# Substitutions in a minibinder against a Herbaspirillum invasion protein

Target, an invasion protein from Herbaspirillum (possibly a single domain of it): MYRPYKALILGATLASTLCAAPAGAANLCFEQAGARYGVSPLILQAIAQQESGMNPRALNRNRNGTRDIGIMQINSSWLGFLARYRISESDLLDACTNIHVGAWILGSNFQRMGVSWEALGAYNAVSPEKRARYATQVIARLRHLLREAR

Starting design, a 64-residue minibinder: MTTREKIDYLLDLLFDEDLDLSDDTKKALLDAIDQLMIFGPNDDGKLGYAGTAEARRGLNQPFA

Predicted structure:
């Protein structure tokens, strides 16, 4: 099966009057998605911070013509699959929908590859070196989240 | 120790520049952190997130 990988390309921030969702509402979506797909809500939050800075409206264009969409930066190559579940590109701008899709991707990686550093990195990259680099970045974000919660 | 406290401790070891950890040790710490986040009991000792019947159903029937 084709597994899309995401290239981190810094794109122009879209001009938006969007107010960020309150932290409490986003926390509930992370908790619900984590429970449903078998992944830690804290690691999902760390991914969202790494990918978009918690911005549900983030949109980045990749060199191969795909886009990374929303708070978890879901790659547009998933849209064909997501259409079966009536999830459109515009639906991915809803933070909670986007978080659920990201959690399913990560949970599927863990199911297929085992719970591991490399499976976490596979959320973003294909090569082992890039997977390791990404996983290190996400874990550093996790450390910050845990320290702020102290 | 709670699951969160265990994770904090392991992260402190992983990022402690004075410990000069081998690559194999760093990998083992990260694997332990991942396992605790996914399978460890939450702070009140209840079941974690992975390996539950809910997670198995969710992965097979997503976005319901």

The site considered is mostly helical. It includes the target's stretch from E31 to I43, residues around Y85 and W104, the segment from F110 to L120, and the helical surface from A132 to R147. All structures and binding outcomes here are computed predictions, not measurements.

Each variant is made from the running best and compared with it, and every substitution is in the binder. The starting design is the first running best, and the model cannot place it on the target with confidence.

## The binder's helices and loops

Variant 1 combines F15M in helix 1 with Q35E in helix 2. Relative to the running best, the pair makes the predicted interaction with the target weaker. An aromatic ring becomes a flexible thioether and an amide becomes an acid, but neither design docks reliably, so no contact can account for the result.

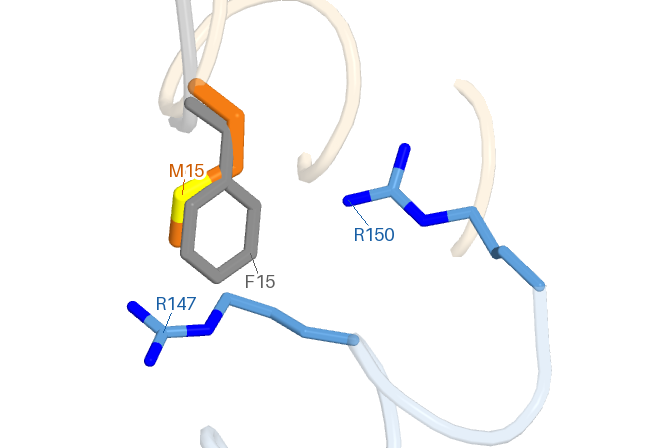
F15M near target R147 and R150, with the old binder laid onto the new pose; in close-ups the old side chain is gray, the new one orange and target residues blue. In every panel, a dashed line is a polar contact in that particular model; the text goes by what most predictions agree on, which may be fewer bonds.

Variant 2 carries Y49F, in a loop, and L59A, in helix 3. What these produce is weaker predicted binding. The first removes a hydroxyl and the second most of a hydrophobic side chain. The binding mode remains uncertain, and the two effects cannot be separated.

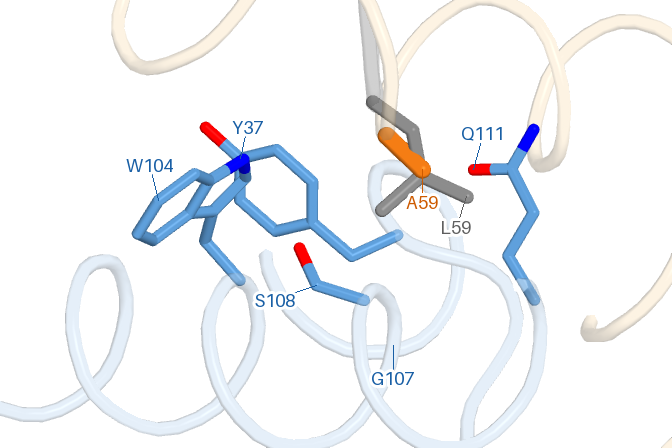
L59A with target Y37, W104, G107, S108 and Q111.

Variant 3 pairs G58A in helix 3 with F63Y in the C-terminal loop. There is reason to expect that they make binding weaker. Alanine generally suits a helix better than glycine, and tyrosine adds a hydrogen-bonding group, yet no dependable complex emerges.

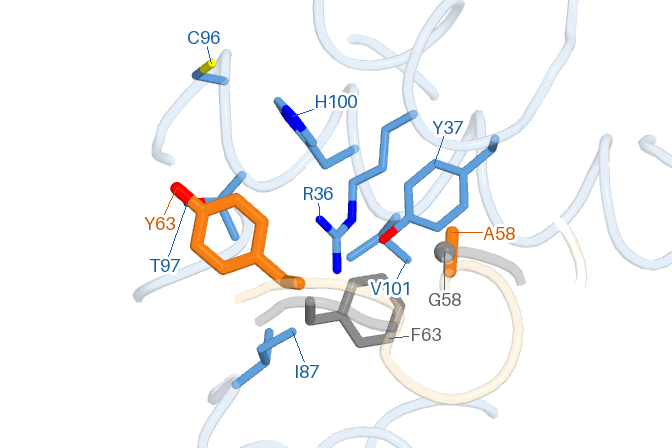
F63Y and G58A with target residues including R36, Y37, I87 and V101.

Variant 4 introduces D8Y in helix 1, with E54Y and A55L in helix 3. Together they weaken the predicted interaction. They remove two negative charges and add nonpolar bulk, but added hydrophobicity at these positions does not settle the binder on the target.

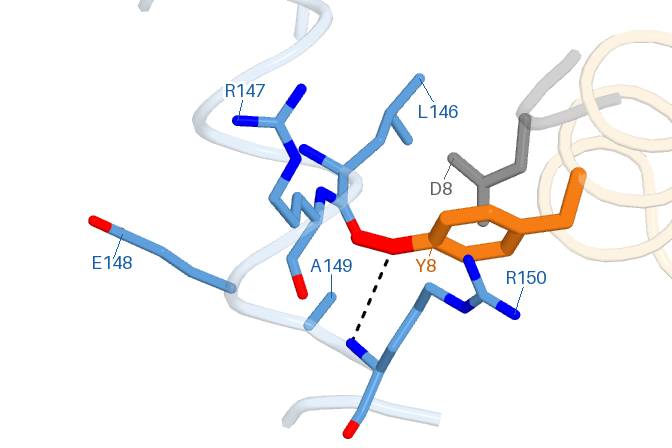
D8Y beside target residues L146 to R150.

Variant 5 makes P62N and F63Y in the C-terminal loop. The result is weaker computed binding. Losing proline should loosen the backbone, and both replacements are more polar, though the placement is too doubtful to tie either change to a contact.

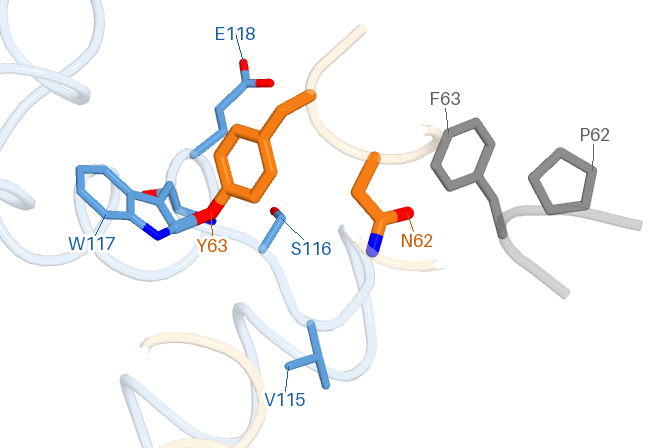
F63Y and P62N near target V115 to E118, with the old binder laid onto the new pose.

Variant 6 combines Y49K and Q61E in the loops with L59W in helix 3. Binding is expected to be weaker. Two charges and a large indole arrive at once, and with no trustworthy structure of the complex their roles stay unresolved.

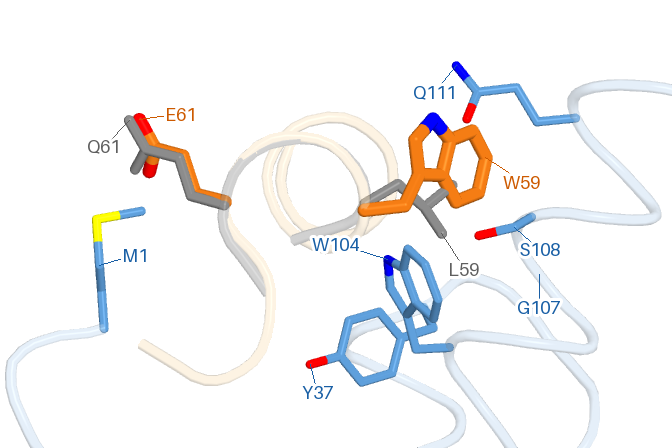
L59W and Q61E with target residues including Y37, W104 and Q111.

Variant 7 is E54D alone, in helix 3. Relative to the running best, it makes the modelled interaction weaker. Aspartate keeps the charge on a shorter side chain and is less favorable in helices, which could matter, but there are no reliable contacts to compare.

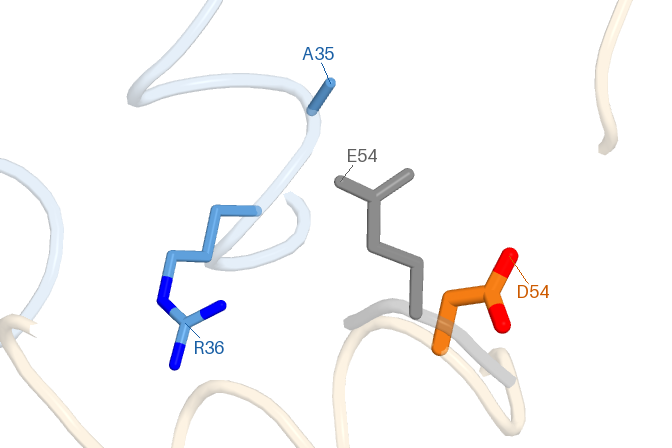
E54D with target A35 and R36.

Variant 8 is F63G, in the C-terminal loop. What it produces is weaker predicted binding. Glycine removes the whole aromatic side chain and frees the backbone. Whether the ring is lost from an interface cannot be told from such uncertain docking.

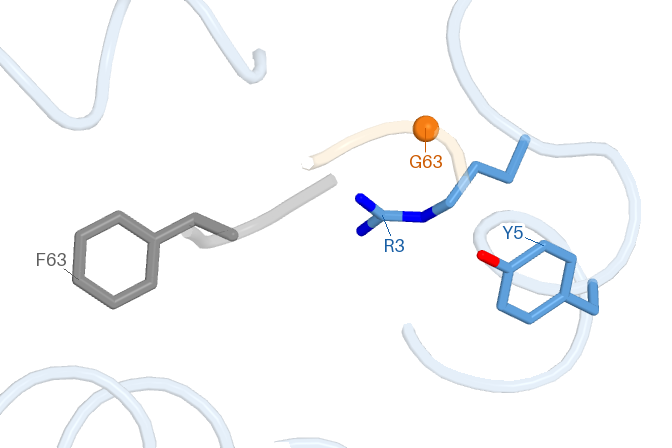
F63G near target R3 and Y5, with the old binder laid onto the new pose.

Variant 9 changes the neighboring residue, P62V. There is reason to expect weaker binding. Valine keeps a small nonpolar side chain but lacks the ring that restrains proline's backbone, and the binder's position is again unresolved.

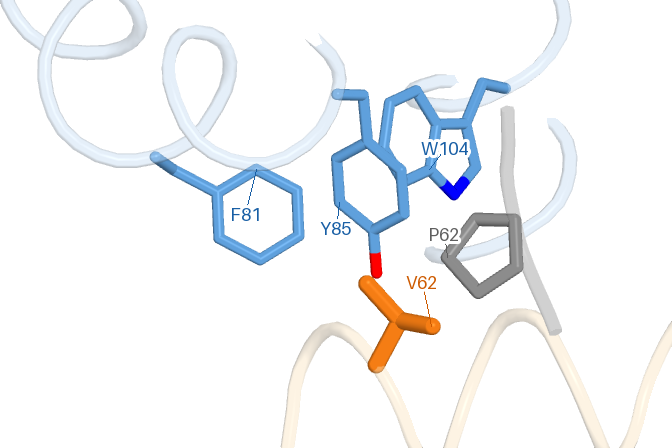
P62V near target F81, Y85 and W104, with the old binder laid onto the new pose.

Variant 10 returns to helix 3 with E54L, which makes the predicted interaction weaker. Leucine forms helices readily, so helix preference alone cannot explain the results of both E54D and E54L. The unsettled complexes offer no other explanation.

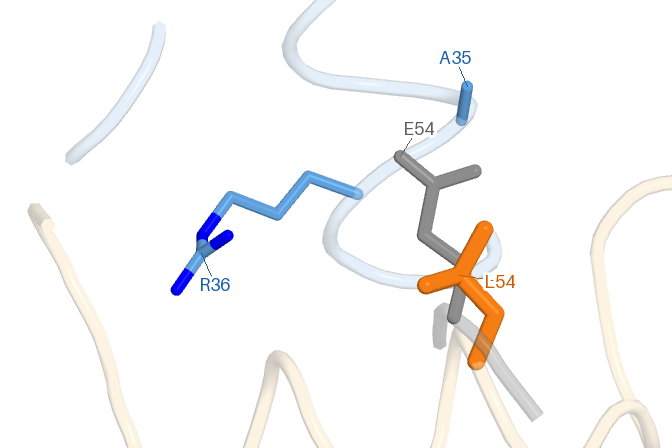
E54L with target A35 and R36.

Variant 11 carries L11G in helix 1, D31N in helix 2 and P62S in the C-terminal loop. They yield weaker computed binding. Glycine may destabilize the helix, while the other changes remove a charge and a backbone restraint. No credible binding mode distinguishes these possibilities.

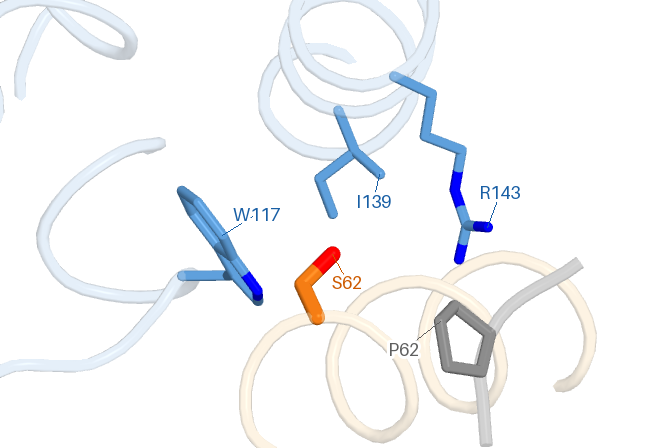
P62S near target W117, I139 and R143, with the old binder laid onto the new pose.

Variant 12 combines the loop substitution Y49Q with G58K and L59M in helix 3. These are expected to weaken binding. The design loses an aromatic ring and gains a positive charge, and its orientation on the target remains in doubt.

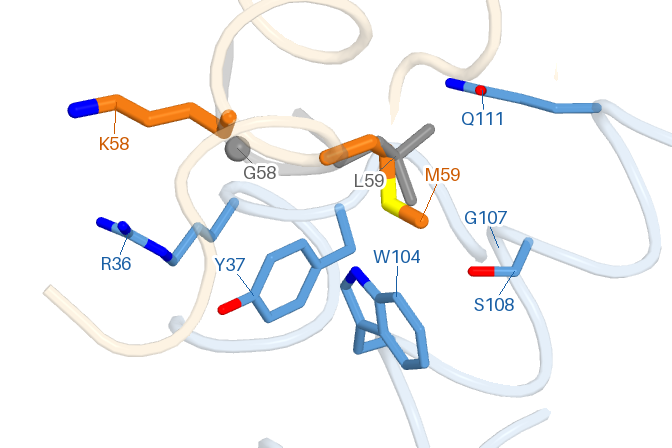
L59M and G58K with target residues including R36, Y37, W104 and Q111.

Variant 13 makes L30M and F39M in helix 2, with P62E in the C-terminal loop. Relative to the running best, the predicted interaction is weaker. Flexible side chains replace more constrained ones, again without a well-defined complex. The starting design remains the running best, and because these comparisons all involve uncertain placements, they say little about individual positions.

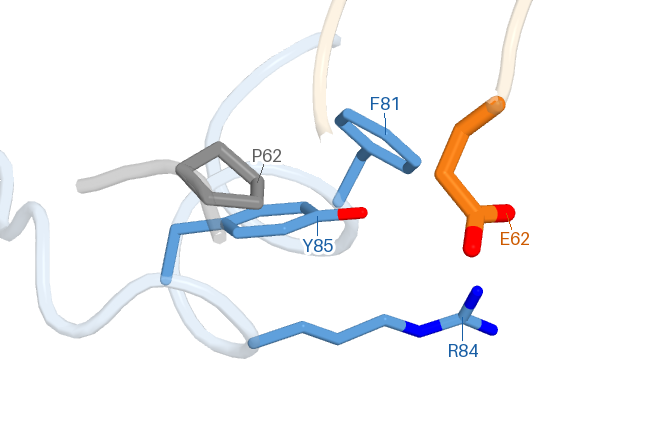
P62E near target F81, R84 and Y85, with the old binder laid onto the new pose.

## The face of binder helix 2

Variant 14 is D34W. What it produces is tighter predicted binding, and it becomes the running best. The aspartate design has no dependable placement, whereas W34 rests against target V115, S116, W117, L120 and I139 and forms a hydrogen bond to the backbone of V115. This patch is largely hydrophobic. A carboxylate would be costly to bury there, so the likely explanation is that a nonpolar side chain gives helix 2 an anchor.

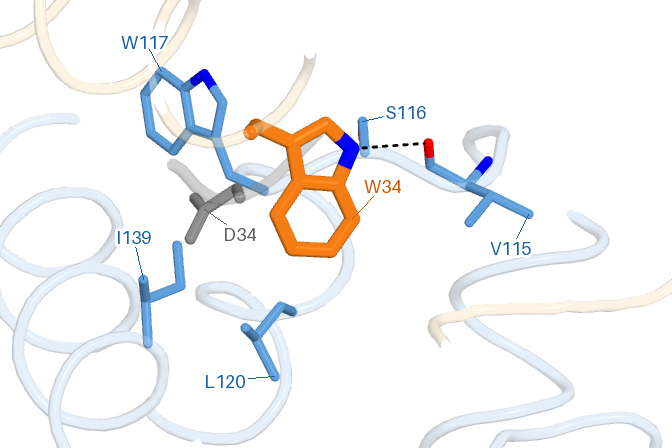
D34W with target V115, S116, W117, L120 and I139, with the old binder laid onto the new pose.

Variant 15 is M37E, about one helical turn further along. There is reason to expect that it makes binding weaker, and it is not kept. M37 lies against target I139, L142 and R143. E37 instead contacts target S40 and I43, with a hydrogen bond to S40.

Other contacts shift too. Binder F15 trades target T136 for R143, binder L30 reaches target I139, and binder Q35 gains a hydrogen bond to the backbone of target V115. Binder K27 leaves target W117, and binder R4 moves away from the like charge of target R150. The new hydrogen bonds apparently do not repay the loss of methionine's nonpolar contact and the presence of a charge beside hydrophobic residues.

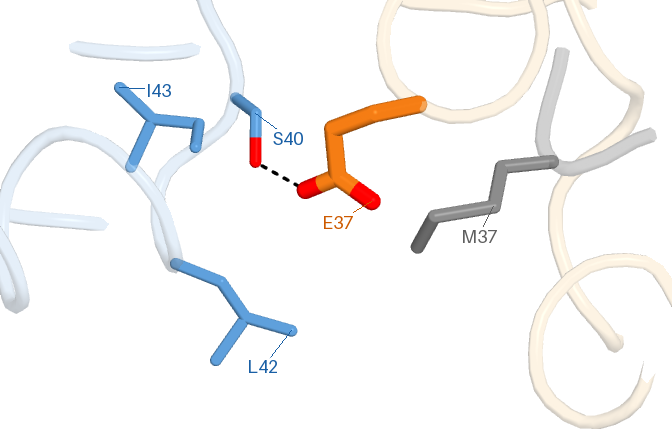
M37E with target S40, L42 and I43, with the old binder laid onto the new pose.

## The edges of the interface and the adjoining helices

Variant 16 is A55L in helix 3, this time alone and in the D34W background. Relative to the running best, it makes the predicted interaction weaker, and it is dropped. A55 only grazes target R36, Y37 and G38, and L55 grazes just Y37 and G38. Binder L59 gains contact with target W104 and S108. The larger side chain at position 55 thus finds no pocket to fill, but the contacts do not explain why the design fares worse.

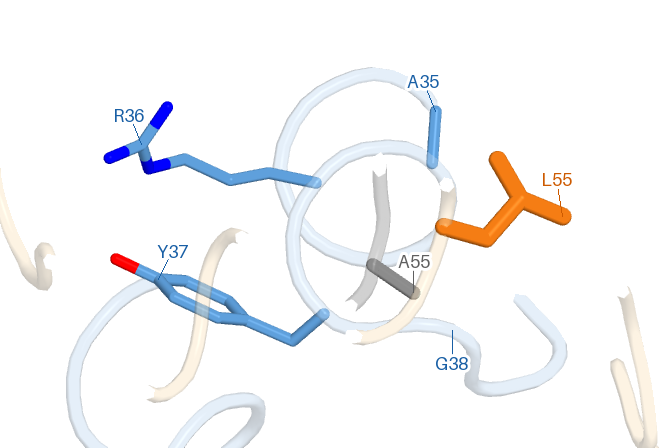
A55L with target A35, R36, Y37 and G38.

Variant 17 combines W34I and F39Q in helix 2 with A53P in helix 3. What they produce is much tighter predicted binding, and all three are carried forward. I34 keeps tryptophan's contacts with target W117, L120 and I139 and adds F110, while giving up S116 and V115, including the backbone hydrogen bond. Q39 lies against target V115, whereas F39 has no lasting contact. Position 53 makes no consistent contact as either alanine or proline.

Elsewhere, binder R4 gains a hydrogen bond to the backbone of target L146, binder F15 reaches target R143, and binder L30 reaches target A135. Binder D31 loses a hydrogen bond to target W117, and binder L47 leaves target L142. The compact isoleucine may let the helices seat more closely, but no variant isolates any of these substitutions, so the gain belongs to the set.

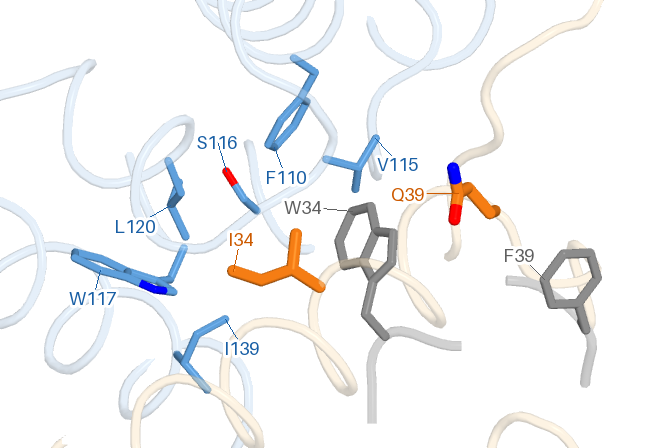
W34I and F39Q with target F110, V115, S116, W117, L120 and I139, with the old binder laid onto the new pose.

Variant 18 carries Y9I in helix 1 and L47P in the loop between helices 2 and 3. There is reason to expect that they make binding stronger, and both are kept. Neither position touches the target consistently before or after, so contacts do not explain the gain. An effect on the binder's own shape, such as proline stiffening the loop, is plausible but untested.

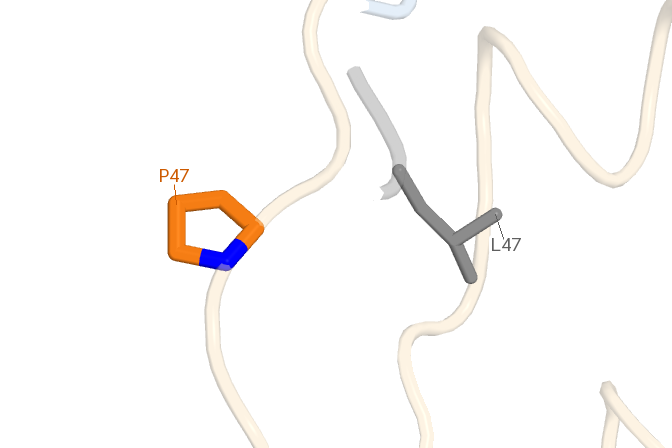
L47P, with the old binder laid onto the new pose and no target residue close enough to be drawn.

## The assembled interface

Variant 18 is the best design overall. It differs from the start by Y9I, D34I, F39Q, L47P and A53P, and it is predicted to bind far better, with a confidently modelled interface.

Final design: MTTREKIDILLDLLFDEDLDLSDDTKKALLDAIIQLMIQGPNDDGKPGYAGTPEARRGLNQPFA

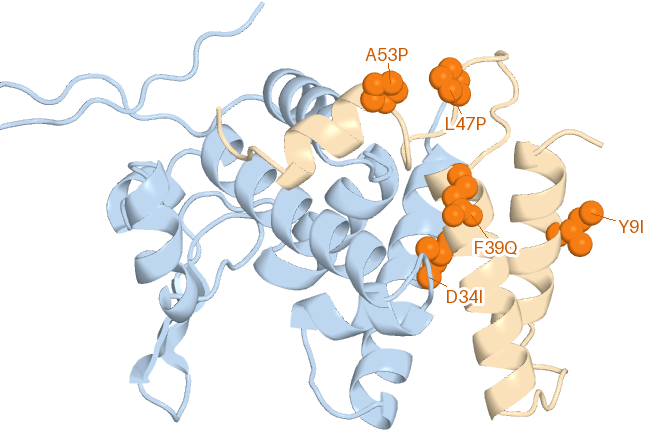
The whole final complex, with the target pale blue, the binder pale orange and side chains that differ from the start as orange spheres.

The predictions favor a hydrophobic face on helix 2. Binder I34 meets target F110, W117, L120 and I139, with L30 and I33 also covering I139. Binder M37 and I38 extend this face to target I43, with M37 reaching L42 and L142, and I38 reaching V39, F110 and V115. At its border, binder D31 and Q35 form hydrogen bonds to the target backbone at W117 and V115, respectively.

Helix 1 supplies a mix of nonpolar and charged side chains. Binder F15 lies across target T136, I139, A140 and R143. Binder L11 also contacts R143, D12 forms a salt bridge with it, and R4 hydrogen-bonds to the backbone of target L146.

The binder's C-terminal region covers a second, aromatic patch. Binder F63 sits among target Y37, L82, Y85, I87, V101 and W104, flanked by binder P62 against Y85 and W104 and binder L59 against Y37, G107 and Q111. The backbones of binder L59, Q61 and F63 form hydrogen bonds to target W104, R36 and Y37, respectively. Nearby, binder Y49 covers target G38 to P41. These roles rest mainly on the final model, since substitutions at these positions are tested only in uncertainly placed designs.

The best-supported preferences are for nonpolar side chains at binder positions 34 and 37, with isoleucine at 34 in the best combination. The final model also favors keeping aromatic rings at 15, 49 and 63 and an acid at 12, opposite target R143. The predictions argue against acidic residues at 34 or 37, and against leucine in place of alanine at the marginal position 55.